# Fitting a minibinder to a nucleotidyltransferase domain

How can a small protein cover a greasy patch ringed with charges? This site, on a bacterial polymerase beta nucleotidyltransferase domain-containing protein, offers a helix whose leucine, valine and methionine lie among arginine and glutamate side chains, beside a strand bearing an aspartate.

Target sequence: MAIEERIRRQIMEIMRKNPEVLRVTLFGSRARGDESARSDIDLAVKAPALSQRKWLELVMSLEQMDTLLPIDVVRWEEAPTDLKSKITQEGKVLYERS

Starting 90-residue binder: MSESAEIKDFVYDPDEAVASFRLGGFIVYVVIAPGGILLILGKRPGSRRWLSFILRVDESEVSMESSSEEVNSFLRRLAREILRRLRAKQ

The two are predicted to dock like this:
Amino acid sequence: MAIEERIRRQIMEIMRKNPEVLRVTLFGSRARGDESARSDIDLAVKAPALSQRKWLELVMSLEQMDTLLPIDVVRWEEAPTDLKSKITQEGKVLYERS
Amino acid sequence: MSESAEIKDFVYDPDEAVASFRLGGFIVYVVIAPGGILLILGKRPGSRRWLSFILRVDESEVSMESSSEEVNSFLRRLAREILRRLRAKQ
Repeated sequence: MAIEERIRRQIMEIMRKNPEVLRVTLFGSRARGDESARSDIDLAVKAPALSQRKWLELVMSLEQMDTLLPIDVVRWEEAPTDLKSKITQEGKVLYERS
Repeated sequence: MSESAEIKDFVYDPDEAVASFRLGGFIVYVVIAPGGILLILGKRPGSRRWLSFILRVDESEVSMESSSEEVNSFLRRLAREILRRLRAKQ
């Protein structure tokens, strides 16, 4: 609903390739429900054990997706406190490894 | 590019084969991949939006989505400067 199913599946495929990714949270307009069809996809990725190289490769994979929608991604561990609070309050968990 | 770009604060981590630097208000990361390929990712500090490029070191062709020759010329020069700095770190 907030993300077209094809795009959601591609994002999750990229994320699942990295077992160190613990949680992916959608935030921003698509999480609030006030998006347009062209709104950014805002993702927060929690991955404290993911190496810097693997993080950058994950970002590259997201950047190479076959979509015109901008995918904005932040690493949870690097997010400022105010942004973490916003993500916690409005975010929708797309993926969480138990 | 009509203006010369200056790389600042170049750091290379040989264990991860990753470099970083500042360029024109961007934080830039370089992943050194097999086959003479550089994965270049840049963003403004505090931004969640990334710019990405894939460059081949042989410099026979550099392309990005825009297909701009001005951008390609800049990326070729950037790739040569990155390589020069990586060799200096050996």

Structures and outcomes here are all computed: a prediction, not an experiment, settles each verdict. Every trial makes substitutions in the current lead, the best binder so far, and is compared with it.

## Trial 1: R48Y + I54T

Q: Binder loop residue R48 contacts target F27, D72 and V74, forms a salt bridge with D42 and pairs backbones with V73. I54, on strand 5, rests on target M60. What does R48->Y + I54->T do?

A: It comes out ahead in the prediction and becomes the current lead. Y48 gives up target F27 and D42, keeps the other contacts and reaches L83, while T54 only grazes target M60 and Q64. The ring may suit the nonpolar surface, though either substitution could be responsible.

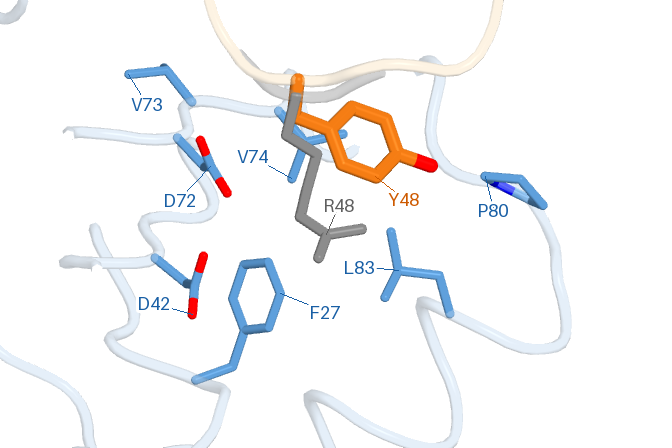
R48->Y near target D72, V74 and L83, with the old side chain gray, the new one orange and target residues blue. Throughout, dashed lines are the polar contacts of just the one model drawn; the text counts only contacts that most of the models share.

## Trial 2: L41->W + R49->Y

Q: L41, on binder strand 4, sits against target L56, V59 and M60. Loop residue R49 pairs with target D40 and D72 and touches P70. How does L41->W + R49->Y fare?

A: Predicted binding is far weaker. The binder cannot be placed reliably, so crowding by tryptophan and lost charge pairing are only plausible causes.

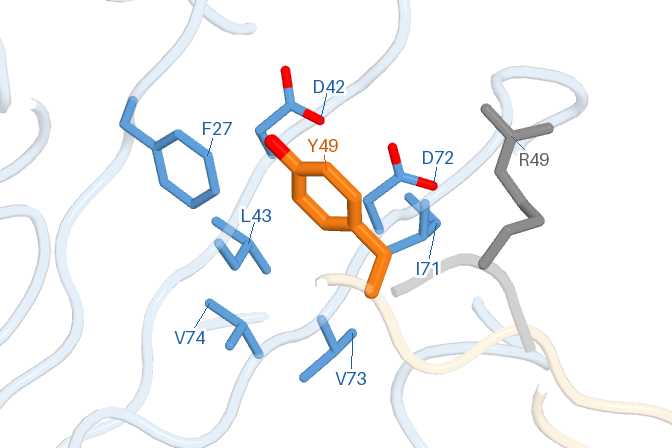
R49->Y overlaid on the earlier design's pose, near target D42, D72 and V74.

## Trial 3: L39->R + W50->F

Q: L39, on binder strand 4, touches target M60. Loop residue W50 covers target L56, V59 and E63 and hydrogen-bonds to the V73 backbone. What follows from L39->R + W50->F?

A: The pair is predicted to be tolerated, and the current lead stays. R39 still meets target M60, probably through its hydrocarbon stem. F50 retains only target V59, while binder S52 gains a hydrogen bond to target Q64, perhaps offsetting the losses.

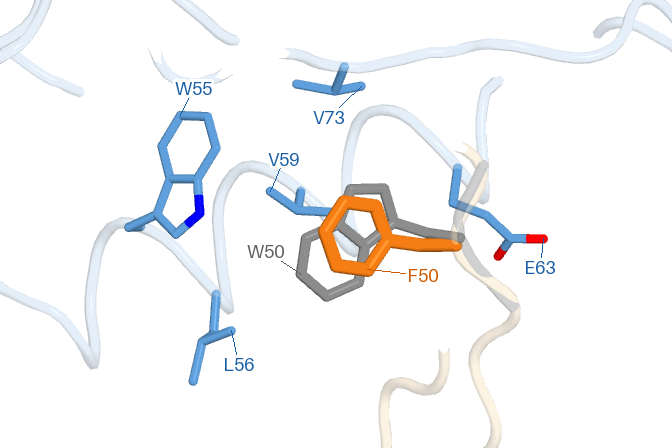
W50->F with target L56, V59, E63 and V73.

## Trial 4: V18->D + F53->V

Q: V18, on binder strand 2, leans on target R53 and L56, and F53, on strand 5, brushes target M60. What about V18->D + F53->V?

A: It underperforms badly in silico. D18 forms a salt bridge with target R53 but leaves L56, V53 has no lasting contact, and the binder shifts. A charge pair may not repay lost nonpolar packing here.

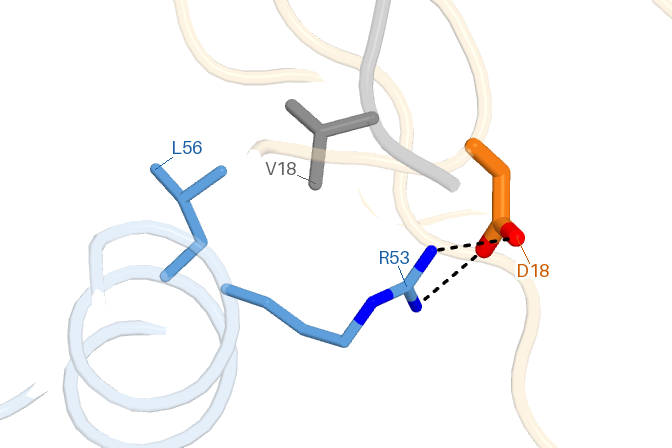
V18->D beside target R53 and L56.

## Trial 5: V31->I + F53->I

Q: V31, on binder strand 3, contacts target R53 and L56, while F53 skims target M60. How does V31->I + F53->I compare?

A: Predicted affinity is about the same, so neither is kept. I31 also reaches target E57, I53 stays marginal, and binder L41 loses target V59. Isoleucine probably preserves valine's branched, nonpolar fit.

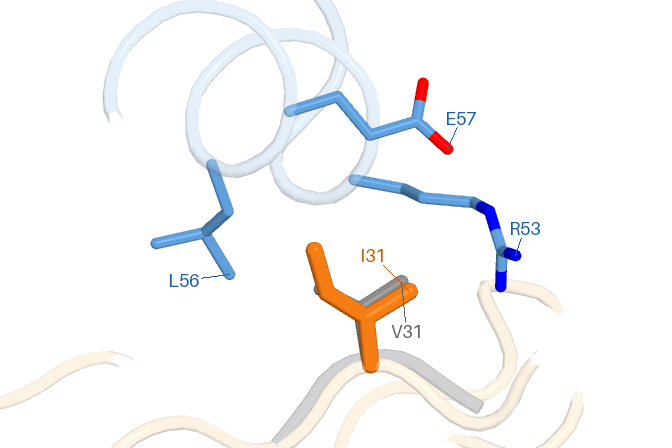
V31->I with target R53, L56 and E57.

## Trial 6: A33->Q + P34->W

Q: A33 and P34, on binder strand 3, each graze target R53. What does A33->Q + P34->W do?

A: It finishes about level in the prediction and is set aside. Q33 hydrogen-bonds to target E57, W34 finds no stable partner, and binder L41 loses target V59. The new bond may merely replace one to water.

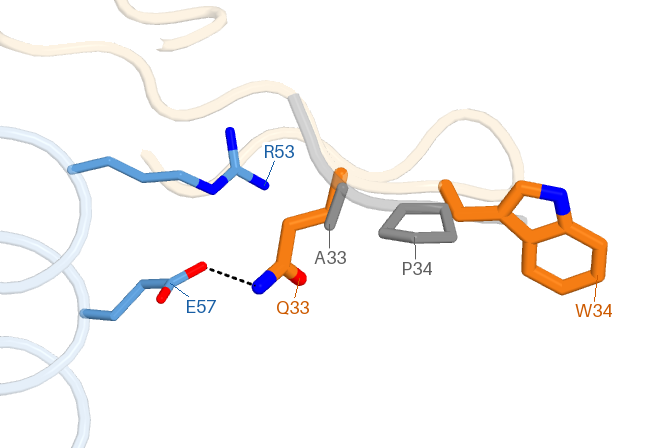
A33->Q + P34->W near target R53 and E57.

## Trial 7: W50->M + T54->I

Q: Binder W50 spans target L56, V59, E63 and the V73 backbone, and T54 lightly touches target M60 and Q64. What happens with W50->M + T54->I?

A: Predicted affinity is much lower. M50 moves onto target M60 and E63 without the V73 bond, and I54 makes no steady contact. The binder shifts, its L41 leaving target L56. Flexible methionine may position this loop less well than an aromatic ring.

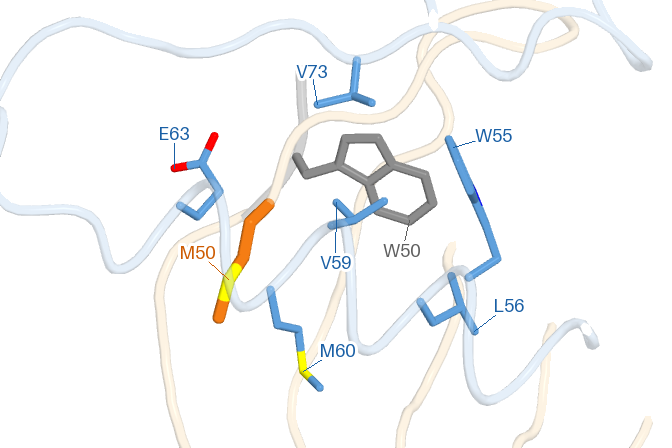
W50->M among target L56, V59, M60, E63 and V73.

## Trial 8: E16->I + S52->D

Q: Binder loop residue E16 hydrogen-bonds to target S51 and the Q52 and R53 backbone. S52, on strand 5, touches target M60 and E63. How does E16->I + S52->D fare?

A: It falls far behind in the prediction, with no trustworthy arrangement of the complex. Isoleucine's side chain cannot hydrogen-bond, and aspartate could repel target E63; either might explain the drop.

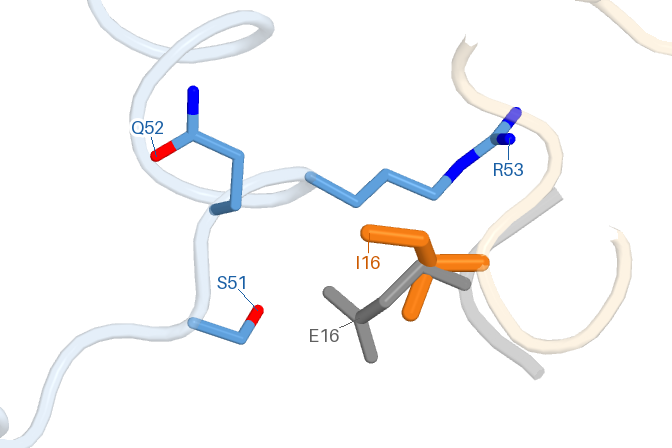
E16->I beside target S51, Q52 and R53.

## Trial 9: L41->Y + Y48->W

Q: Binder L41 meets target L56, V59 and M60, and Y48 lies on target D72, V74 and L83. What comes of L41->Y + Y48->W?

A: The pair is predicted to be very damaging. W48 adds target P80, but Y41 loses target V59, and binder V18 and S52 also lose helix contacts. The larger ring at position 41 may disturb the surrounding fit.

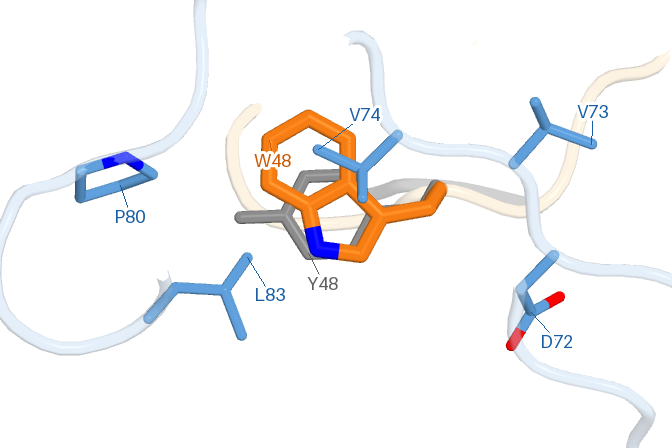
Y48->W with target D72, V74, P80 and L83.

## Trial 10: V18->A + L41->Q

Q: Binder V18 and L41 both press on target L56 and nearby helix residues. What does V18->A + L41->Q do?

A: Predicted binding is much weaker, and the binder's placement is uncertain. Shrinking one side chain and making the other polar probably strips nonpolar cover from the helix.

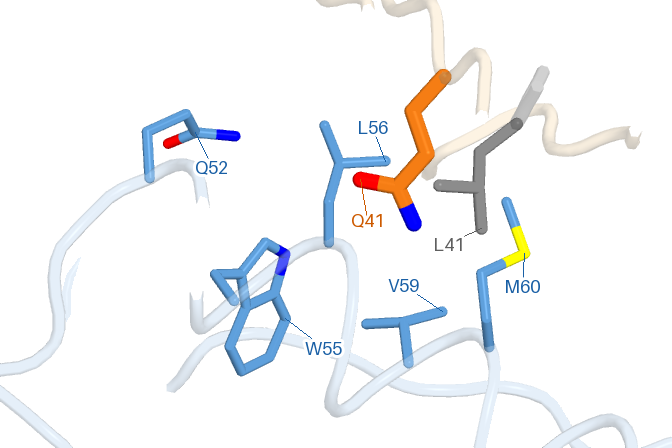
L41->Q near target L56, V59 and M60.

## Trial 11: E16->Q + L39->Y

Q: Binder E16 bonds to target S51, Q52 and R53 at the helix's start, and L39 rests on target M60. How does E16->Q + L39->Y compare?

A: It performs much the same in silico and is not adopted. Q16 keeps the backbone bonds but loses target S51. Y39 still touches target M60, though binder L41 and S52 lose some packing. Hydrogen bonding may matter more than charge at position 16.

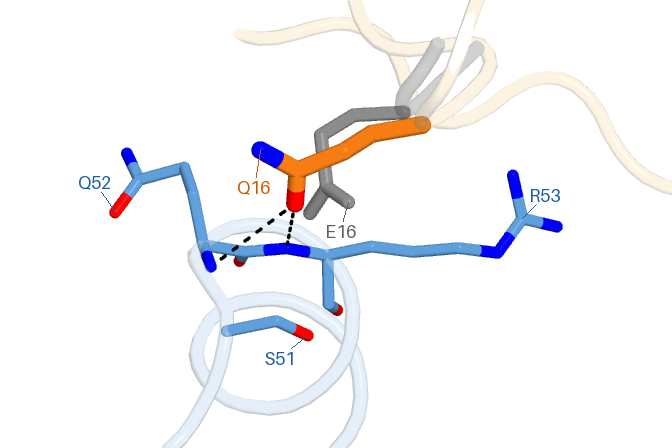
E16->Q with target S51, Q52 and R53.

## Trial 12: K43->R + M64->R

Q: K43, on binder strand 4, has no regular partner, and loop residue M64 brushes target Q64. What about K43->R + M64->R?

A: Predicted affinity hardly moves, and the current lead stands. R43 remains unengaged, while R64 forms a salt bridge with target E63, possibly too exposed to water to add much.

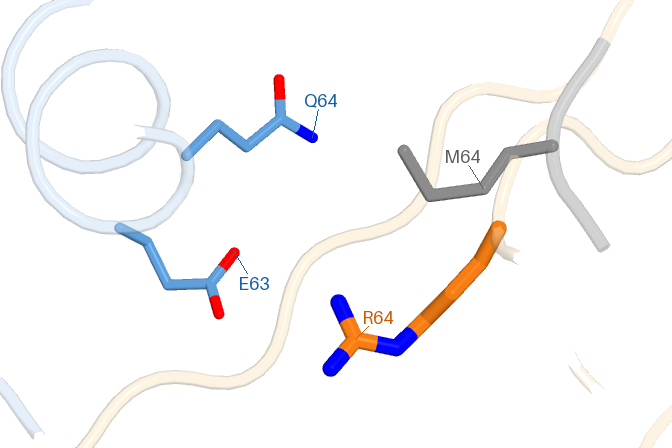
M64->R near target E63 and Q64.

## Trial 13: M64->E + E65->D

Q: Binder M64 grazes target Q64, and its loop neighbor E65 has no steady contact. What follows from M64->E + E65->D?

A: Predicted binding is stronger, making this the current lead. E64 forms a salt bridge with target R53, while D65 stays unengaged. Binder S52 gains hydrogen bonds to target Q64, and T54 settles on target M60. The charge pair may help seat strand 5, though neither substitution is tested alone.

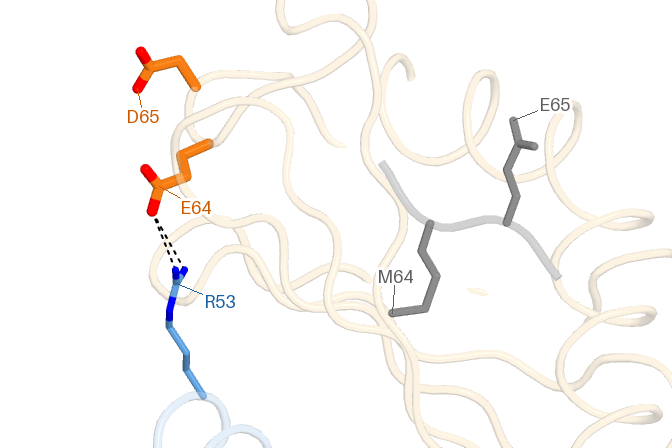
M64->E + E65->D near target R53, with the old binder overlaid on the new pose.

## Trial 14: V31->Q + E64->D

Q: Binder V31 touches target R53 and L56, and E64 pairs with that same arginine. How does V31->Q + E64->D fare?

A: It comes out far behind in the prediction. Q31 trades its packing for a hydrogen bond to target E57, and D64 loses the salt bridge. Bonds from binder I32 to target R53 and from binder S52 to target Q64 also vanish. Aspartate may be too short, or glutamine too polar.

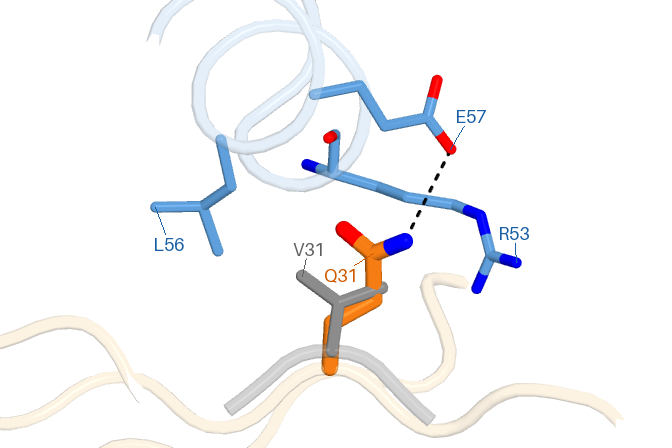
V31->Q with target R53, L56 and E57.

## Trial 15: L41->G + W50->A

Q: Binder L41 and W50 share target L56 and V59, with L41 also on target M60. What does L41->G + W50->A do?

A: Predicted affinity is far lower. G41 scarcely reaches target M60. A50 contacts target W55, V59 and V73, pairing backbones with V73 as binder Y48 lets go. Such small residues probably leave the interface underfilled.

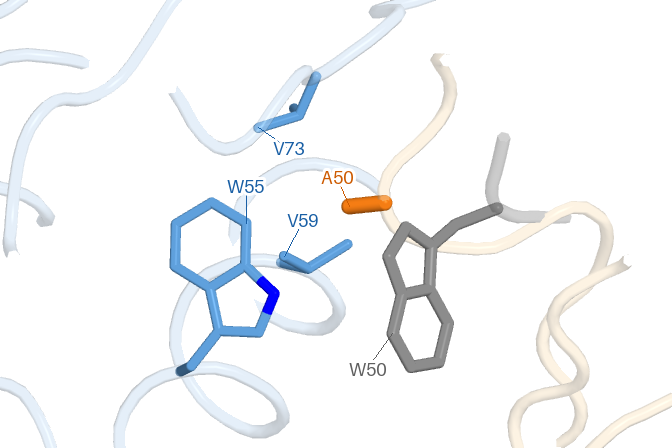
W50->A near target W55, V59 and V73, with the old binder superimposed on the new pose.

## Trial 16: L41->P + Y48->F

Q: Binder L41 faces target L56, V59 and M60, while Y48 covers target D72, V74 and L83. What happens with L41->P + Y48->F?

A: The design underperforms severely in silico and has no dependable placement. Proline, which lacks the backbone NH used in strand pairing, seems a likelier cause than the missing tyrosine hydroxyl, but their effects are not separated.

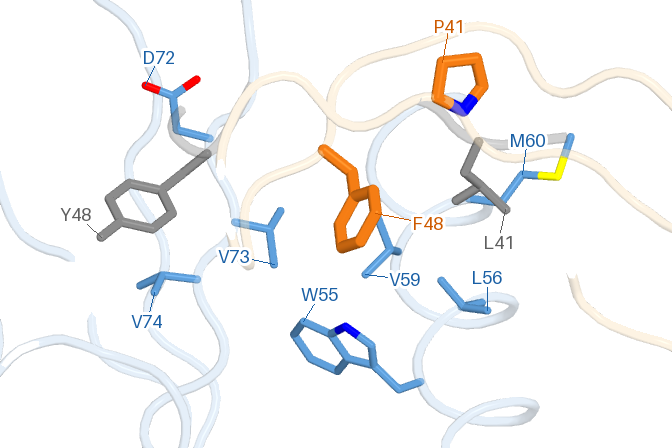
L41->P + Y48->F laid over the earlier design's pose, near target L56, M60, D72 and V74.

## Trial 17: W50->F + D58->N

Q: Binder W50 touches target L56 and V59 and bonds to the V73 backbone. Loop residue D58 has no stable partner. How does W50->F + D58->N compare?

A: It is predicted to be strongly damaging. F50 keeps only target V59, and N58 stays unengaged. Binder S52 loses target Q64, and T54 loses target M60. Phenylalanine is tolerated in trial 3, so its cost may depend on the surrounding sequence, or D58->N may matter in ways the contacts do not show.

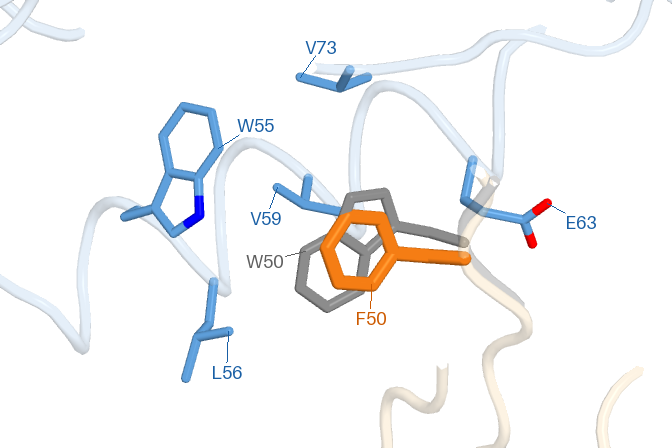
W50->F beside target L56, V59 and V73.

## Trial 18: Y29->I + S52->Y

Q: Y29, on binder strand 3, rests on target L56. S52 touches target M60 and hydrogen-bonds to E63 and Q64. What comes of Y29->I + S52->Y?

A: Predicted binding is far weaker, with no reliable structure to inspect. Tyrosine may not fit where serine lies close to the helix, and I29 could alter the cover over target L56.

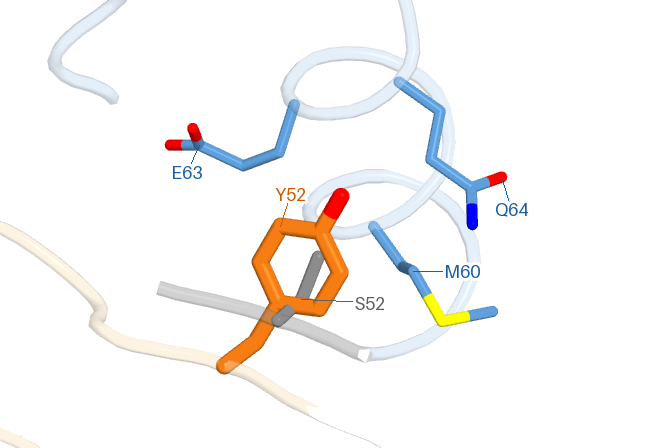
S52->Y with target M60, E63 and Q64.

## Trial 19: V18->K + Y29->F

Q: Binder V18 contacts target R53 and L56, and Y29 shares that leucine. What does V18->K + Y29->F do?

A: It lands far behind in the prediction, and its position on the target is unresolved. Lysine may be repelled by target R53, although losing the Y29 hydroxyl could also contribute.

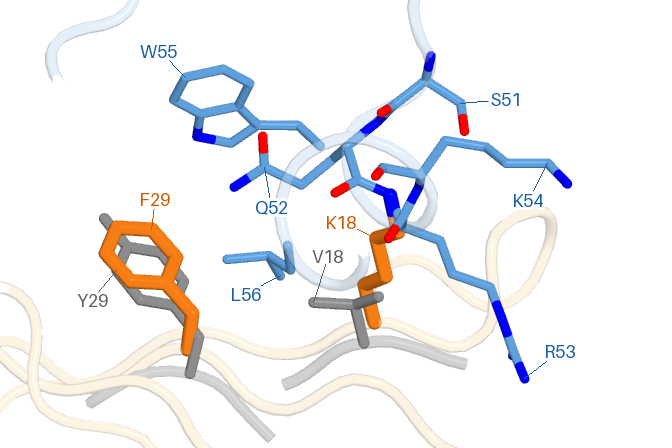
V18->K + Y29->F overlaid on the earlier design's pose, near target R53 and L56.

## The resulting design

The best design comes from trial 13 and carries R48->Y + I54->T + M64->E + E65->D. Its predicted binding is far stronger than the starting binder's, and its interface is modelled with confidence.

Final sequence: MSESAEIKDFVYDPDEAVASFRLGGFIVYVVIAPGGILLILGKRPGSYRWLSFTLRVDESEVSEDSSSEEVNSFLRRLAREILRRLRAKQ

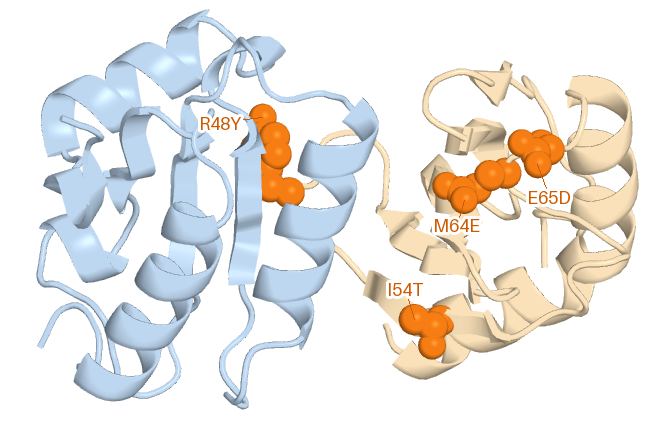
The whole final complex, with the target pale blue, the binder pale orange and side chains that differ from the start as orange spheres.

## What this target wants

The predictions favor nonpolar cover over target L56, V59 and M60, supplied by binder V18, Y29, V31, L39, L41 and W50. Leucine looks best at 41, since every variant replacing it falls far behind, though always with a second substitution. Branched nonpolar residues suit 18 and 31, tryptophan is the safest choice at 50, and 39 accepts arginine or tyrosine.

Around that core, they favor glutamate or glutamine at binder position 16 to bond to the helix's start, and glutamate at 64 to reach target R53. Small polar S52 and T54 fit against the helix near target M60 and Q64. Along the target strand, the favored binder uses Y48 to cover target V74 and L83 and pair backbones with V73, and R49 to meet target D40 and D72.

The paired substitutions argue against charge at binder position 18, a polar residue at 31, non-aromatic residues at 50, and bulk or negative charge at 52. Above all, avoid trading core packing for a new hydrogen bond or salt bridge, since an added polar contact does not by itself mean stronger predicted binding.